# Side-chain changes in a minibinder against the copper-sensing repressor CsoR

Target, CsoR from Ferrimicrobium: MQSIDEPERQAVTDVVDADGSHPDLTQEEADLDRRLSRIEGQVRGIRRMVAEGRDCKELTTQFAAVAKALDRAAINYLTAHLIYCIENPEVARMEGTSIEEVRRLLGRLL

Starting minibinder, 94 residues: SLSKEELEDIAKKLPIMKKDIKGYKKLIKKVEKRIKQAKKEGVDEDDLQFLKRIFNFLKNFLKDLKKDFKNGNVLYADEYSSALKVFQRLMKKL

Backbone model:
Amino acid sequence: MQSIDEPERQAVTDVVDADGSHPDLTQEEADLDRRLSRIEGQVRGIRRMVAEGRDCKELTTQFAAVAKALDRAAINYLTAHLIYCIENPEVARMEGTSIEEVRRLLGRLL
Amino acid sequence: SLSKEELEDIAKKLPIMKKDIKGYKKLIKKVEKRIKQAKKEGVDEDDLQFLKRIFNFLKNFLKDLKKDFKNGNVLYADEYSSALKVFQRLMKKL
């Protein structure tokens, strides 16, 4: 029978860089930020279109584009995060992250 | 009219997008084969659905990539490349 005493989990910072980011996810986090910045601009554009009285079809097209962009940003990040957890199970365990839970969440977005 | 900077960006990214179209087609075929094998193995329905969702997502992504490439729209070129790389890596783990 294996020992069942699980050690108390340490703060996530024990396994990340000094700036609080994941070493292999720094690039993916920067990519997510760039995508979110672009999405912010798209949202501001929609607000301008509303103020200008643009028609419903033009607005609906832009809403659809923004929604797609947000979904794609989330999917890309969660896929990268899932791979990181698979490749670094000790980090996933320390964070309390369930690989199966991340997989389920990603599957819902796909 | 496009700026010099915009034209240079297009010239740089269109060949990459063309290469990525080939990569997506190849990856989609691999996912399709994995789905067929998973059906033969009788894997859990949740696992099978996950593979099918990946397949459908990649097909829709390729559709958009082809449209953007045809139109010379390079705005999302980096997103197409990034998704190809992460899904290629994911499929190696599945």

The site on CsoR was largely helical. It comprised a basic region (R35, R38, K68 and R72) and a mostly nonpolar surface (I75, T79, L82, I83, I86, L106, G107 and L110), together with the polar N76 and the charged E87 and R103. The starting binder faced it with helices 2 and 3.

All structures and binding effects described here were computed rather than measured, and may be mistaken. Each trial made one change to the parent sequence, meaning the best design up to that point.

## 1. R53N

After R53N, the predicted affinity for the target was about the same. In binder helix 2, R53 had hydrogen-bonded to the backbone of target G107 and rested against G107 and L110. Asparagine kept the hydrogen bond and the L110 contact, suggesting that arginine's length and charge were dispensable. The change was not retained.

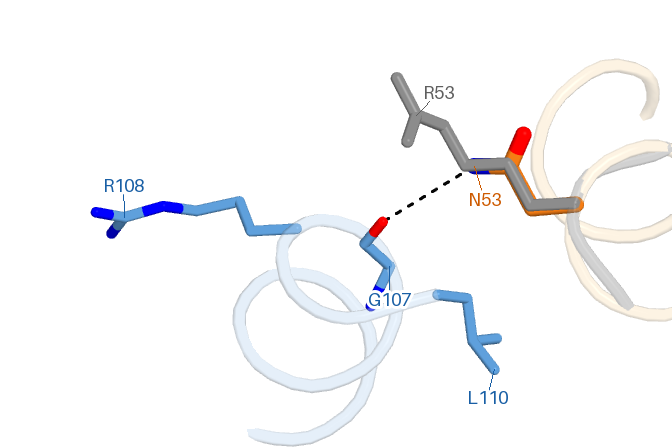
R53N beside target G107, R108 and L110, with the old side chain in gray, the new one in orange and target residues in blue. Each close-up shows one of several predicted models, with close polar atoms joined by dashes; a bond that most other predictions lack is treated as absent in the text.

## 2. F61E

With F61E in place, the binder was predicted to outperform the parent sequence. The helix 2 phenylalanine had lain against target R72, whereas glutamate formed a salt bridge with it. Binder V86 also gained contact with target A80. A carboxylate probably complemented this basic region better than an aromatic ring did. F61E was carried forward.

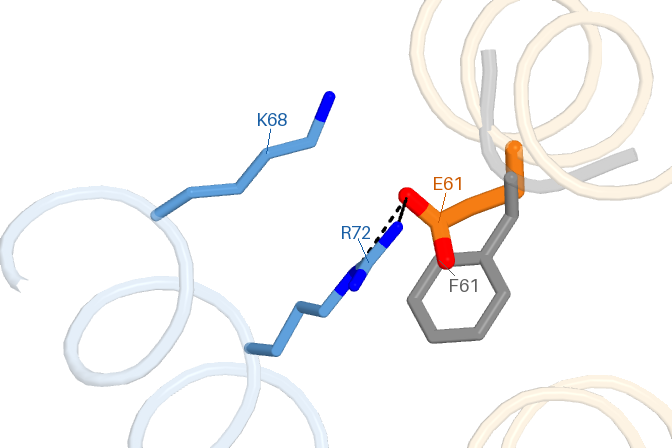
F61E with target K68 and R72.

## 3. L75Y

In the L75Y variant, the modelled interaction with the target was essentially preserved. L75, in a binder loop, had made no persistent target contact, while tyrosine reached target R38. Aromatic rings often sit against arginine, but this added contact brought no evident benefit, and leucine was kept.

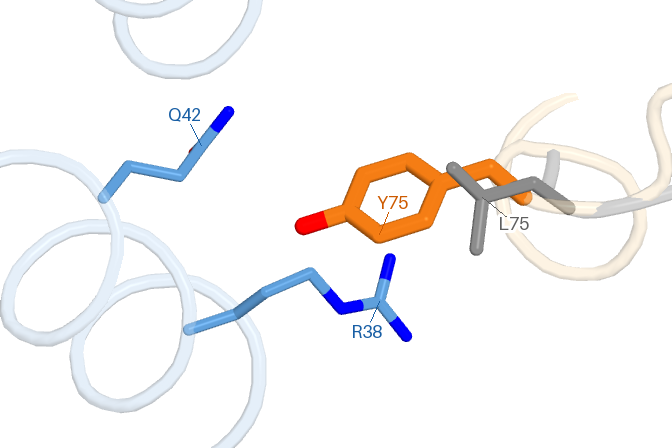
L75Y with target R38 and Q42.

## 4. L90Q

Introduced into the parent sequence, L90Q produced a large loss in predicted binding. L90, in binder helix 3, had nestled among target T79, L82 and I83. The variant could not be placed reliably on the target, so its contacts were unknown. A polar amide was plausibly a poor substitute for leucine on this nonpolar patch. The change was dropped.

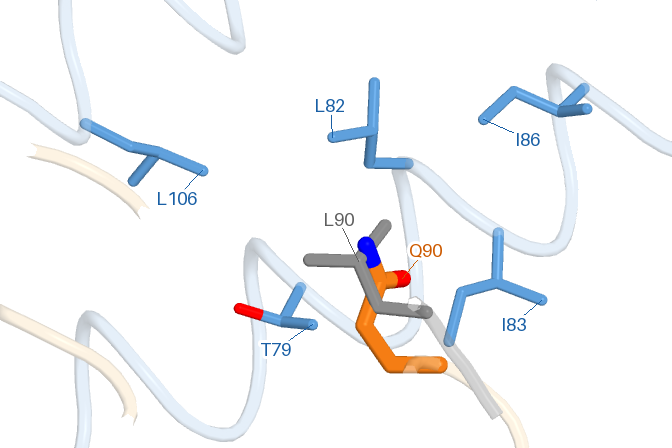
L90Q with target T79, L82, I83, I86 and L106.

## 5. L90D

Under L90D, the computed interface became much weaker. Aspartate touched target I83 but lost T79 and L82, consistent with a side chain too short and too polar for the patch.

Contacts also shifted elsewhere. Binder D64 lost its salt bridges to target K68 and R72, and binder V86 left target A80. Binder E61 paired with target K68, while binder F57 and L75 met target R72 and A65, respectively. These gains evidently did not compensate, and L90 stayed.

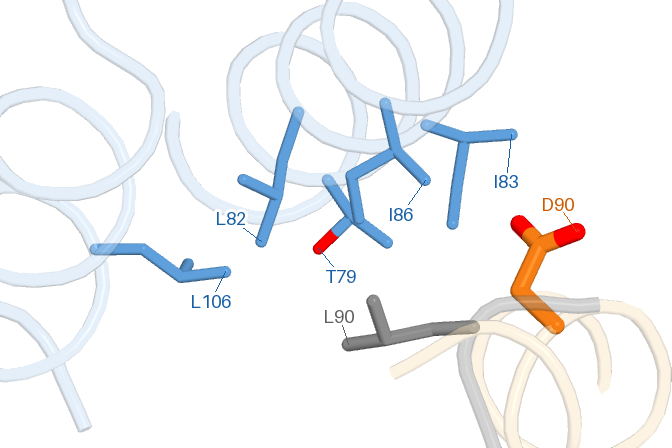
L90D with target T79, L82, I83, I86 and L106.

## 6. I54Q

I54Q was unfavorable for predicted binding. At this helix 2 position, both isoleucine and glutamine only grazed target L110, although the variant lost the contact between binder V86 and target A80. The direct contacts did not explain the result. Isoleucine may have supported the binder's own packing, and it was retained.

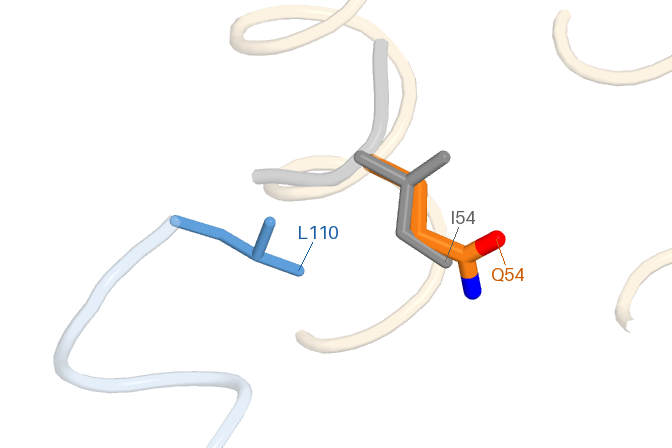
I54Q with target L110.

## 7. L90M

After L90M, the predicted affinity was much lower. Methionine still lay against target T79 and I83 but no longer against L82. Taken with the glutamine and aspartate variants, this suggested that nonpolar character alone was insufficient and that the patch favored leucine's branched shape. The parent sequence was unchanged.

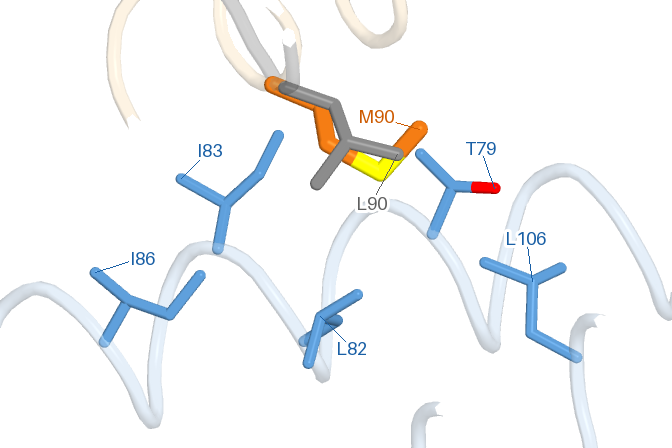
L90M with target T79, L82, I83, I86 and L106.

## 8. F50D

With F50D in place, the binder fell far below the parent sequence in predicted binding. The ring of F50, in helix 2, had covered target L82, R103, L106, G107 and L110. Aspartate merely brushed R103, and binder R53 lost its hydrogen bond to the target G107 backbone. A small charged group apparently could not replace that broad, largely nonpolar contact. The change was discarded.

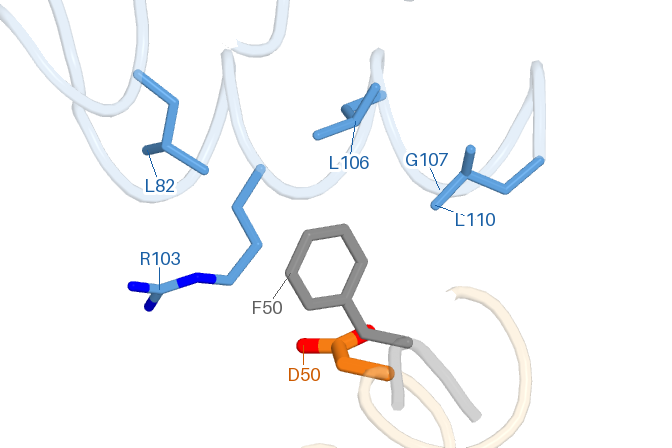
F50D with target L82, R103, L106, G107 and L110.

## 9. E79D

In the E79D variant, the modelled interaction was strengthened. E79, in binder helix 3, had leaned on target R35 and formed a salt bridge with R38. Aspartate kept these interactions and added a salt bridge and a backbone hydrogen bond with R35, despite lying near the like charge of target D31.

Binder L75 and Y76 also settled against target R38, and binder E61 against target R72, while binder V86 lost target A80. The shorter side chain may have positioned the same charge better between the arginines. E79D joined F61E in the parent sequence.

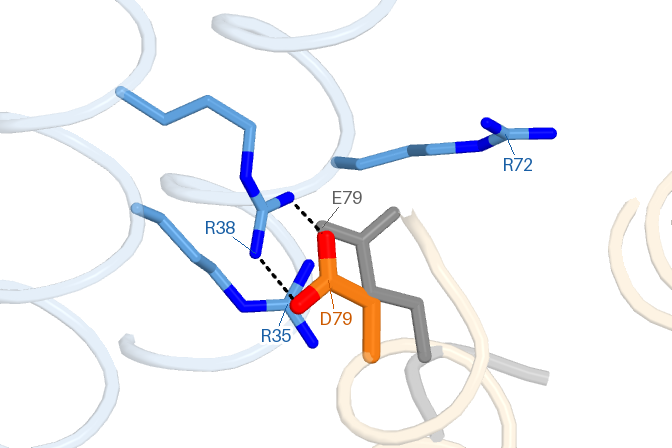
E79D with target R35, R38 and R72.

## 10. F50G

Introduced into the new parent sequence, F50G produced a loss in predicted binding. Glycine maintained none of the ring's target contacts, and binder R53 no longer rested against target G107. Binder D79 gained a salt bridge to target R34, and binder S82 a hydrogen bond to target D31. As with F50D, the missing aromatic surface was the likely cause, here without any added charge. F50 was kept.

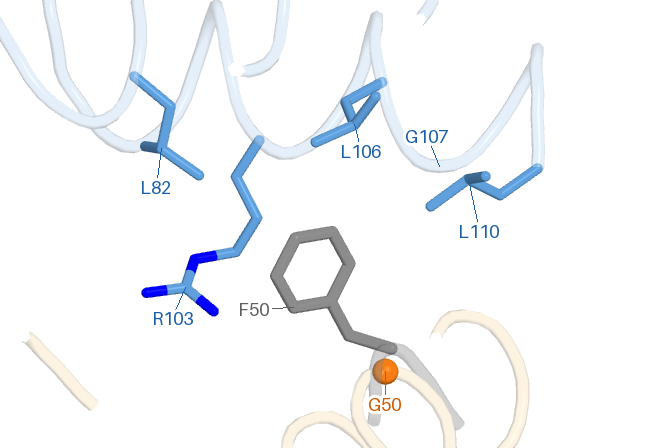
F50G with target L82, R103, L106, G107 and L110.

## 11. F69Y

Under F69Y, the computed interface became neither appreciably stronger nor weaker. Neither residue at this helix 2 position made lasting contact with the target, so the added hydroxyl presumably had little to offer the interface. The change was not carried forward.

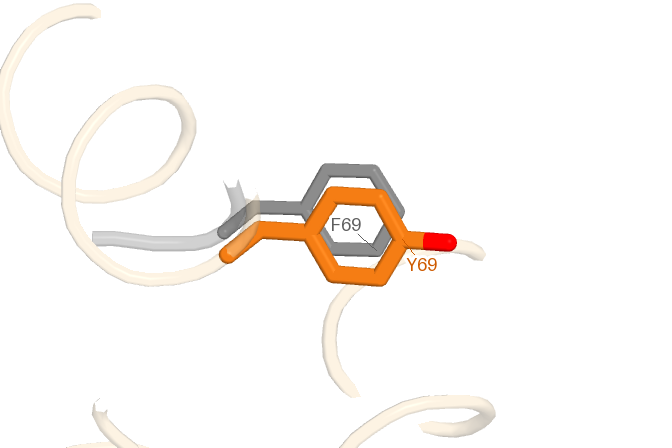
F69Y, with no target residue close enough to be drawn.

## 12. D47S

D47S had essentially no effect on predicted binding. The salt bridge from this helix 2 position to target R103 gave way to a serine hydrogen bond with the same arginine. A neutral polar partner thus appeared adequate here. The parent sequence kept D47.

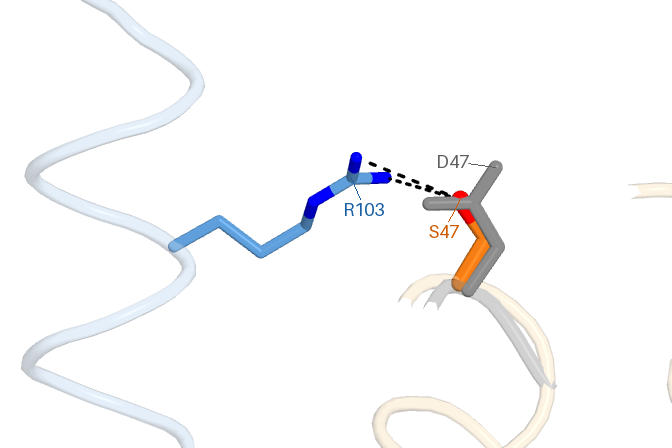
D47S with target R103.

## 13. A83E

After A83E, the expected affinity was about the same. A83, in binder helix 3, had only skimmed target R35 and N76. Glutamate lay against N76 and hydrogen-bonded to it, while binder S82 exchanged its own hydrogen bond to N76 for bonds to target D31 and R35. Binder D79 also paired with target R34. The rearrangement seemed to trade polar contacts without net benefit, and it was not adopted.

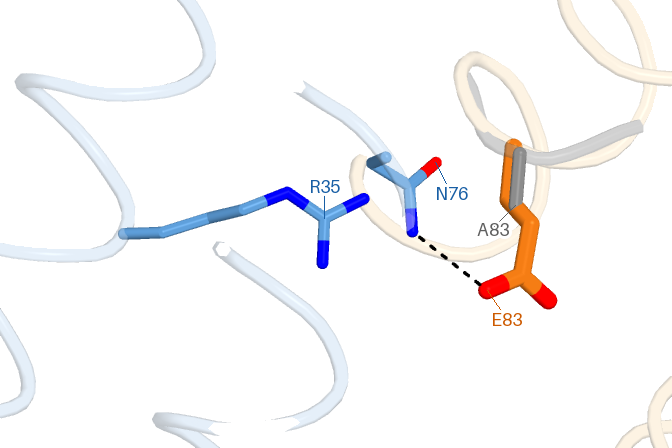
A83E with target R35 and N76.

## 14. E61W

With E61W in place, the binder was predicted to underperform the parent sequence. Tryptophan stayed against target R72 but could not form the salt bridge. Binder F57 gained contact with R72, and binder S82 hydrogen-bonded to target D31. Both aromatic residues tried at position 61 had now ranked below glutamate, pointing to charge pairing as more useful than ring surface. E61 was retained.

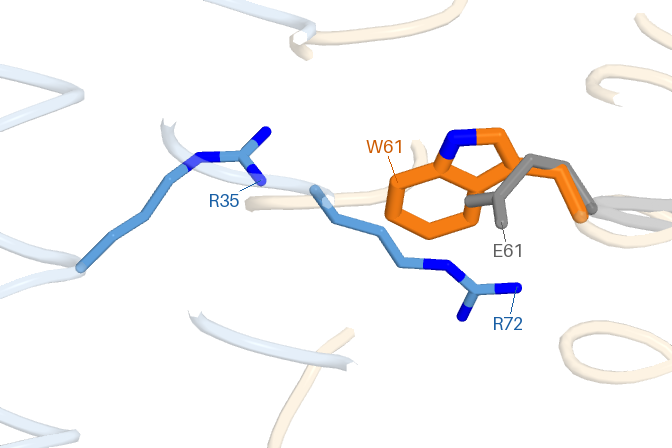
E61W with target R35 and R72.

## 15. R89T

In the R89T variant, the predicted interaction was largely preserved. At this helix 3 position, threonine kept arginine's contact with target I83 but lost the salt bridge to target E87. Binder D79 gained a salt bridge to target R34, and binder Y76 lost a hydrogen bond to target Q42. The bridge to E87 may have contributed little, or its loss may have been offset. R89 stayed.

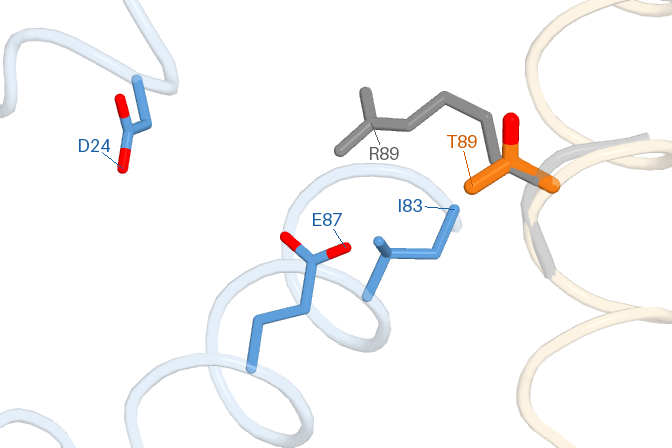
R89T with target D24, I83 and E87.

## 16. A83D

Introduced into the parent sequence, A83D produced a gain in predicted binding. Where alanine had made only marginal contact, aspartate formed a salt bridge with target R35 and a hydrogen bond with target N76. Binder S82 kept its bond to N76, and binder F57 gained contact with target R72. Glutamate at position 83 had not paired with R35, so side-chain length probably mattered as well as charge. A83D was carried forward.

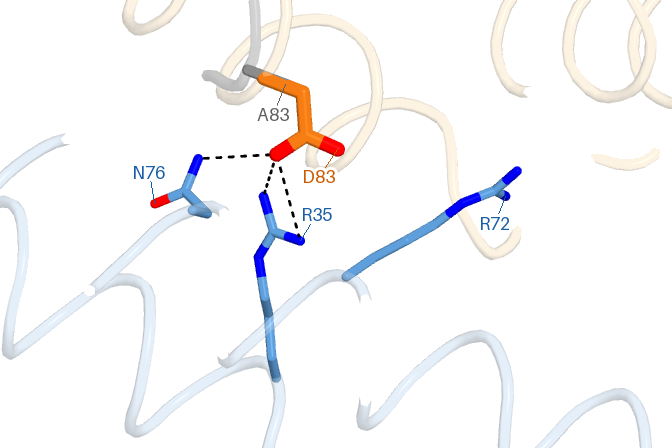
A83D with target R35, R72 and N76.

## The resulting design and the target's preferences

The best design overall was F61E/E79D/A83D, which ranked far above the starting binder in predicted binding and had a confidently modelled interface.

Final sequence: SLSKEELEDIAKKLPIMKKDIKGYKKLIKKVEKRIKQAKKEGVDEDDLQFLKRIFNFLKNELKDLKKDFKNGNVLYADDYSSDLKVFQRLMKKL

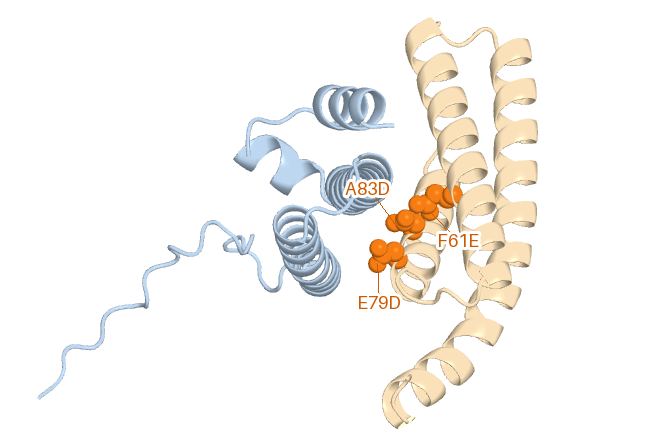
The whole final complex, with the target in pale blue, the binder in pale orange and the F61E/E79D/A83D side chains as orange spheres.

The predictions favored a binder that combined nonpolar anchors with well-placed acidic groups. The anchors were binder F50, a broad ring against target R103, L106, G107 and L110, and binder L90, a branched side chain against target T79, L82 and I83. Facing the basic region, they favored glutamate at binder position 61 for target R72, aspartate at 79 for target R35 and R38, and aspartate at 83 for target R35 and N76. At both 79 and 83, the shorter acid ranked above the longer.

The predictions argued against shrinking F50 to aspartate or glycine, replacing L90 even with methionine, putting an aromatic residue at 61, or exchanging I54 for glutamine. Binder positions 47, 53, 69, 75 and 89 each tolerated the one alternative tried, without a predicted gain.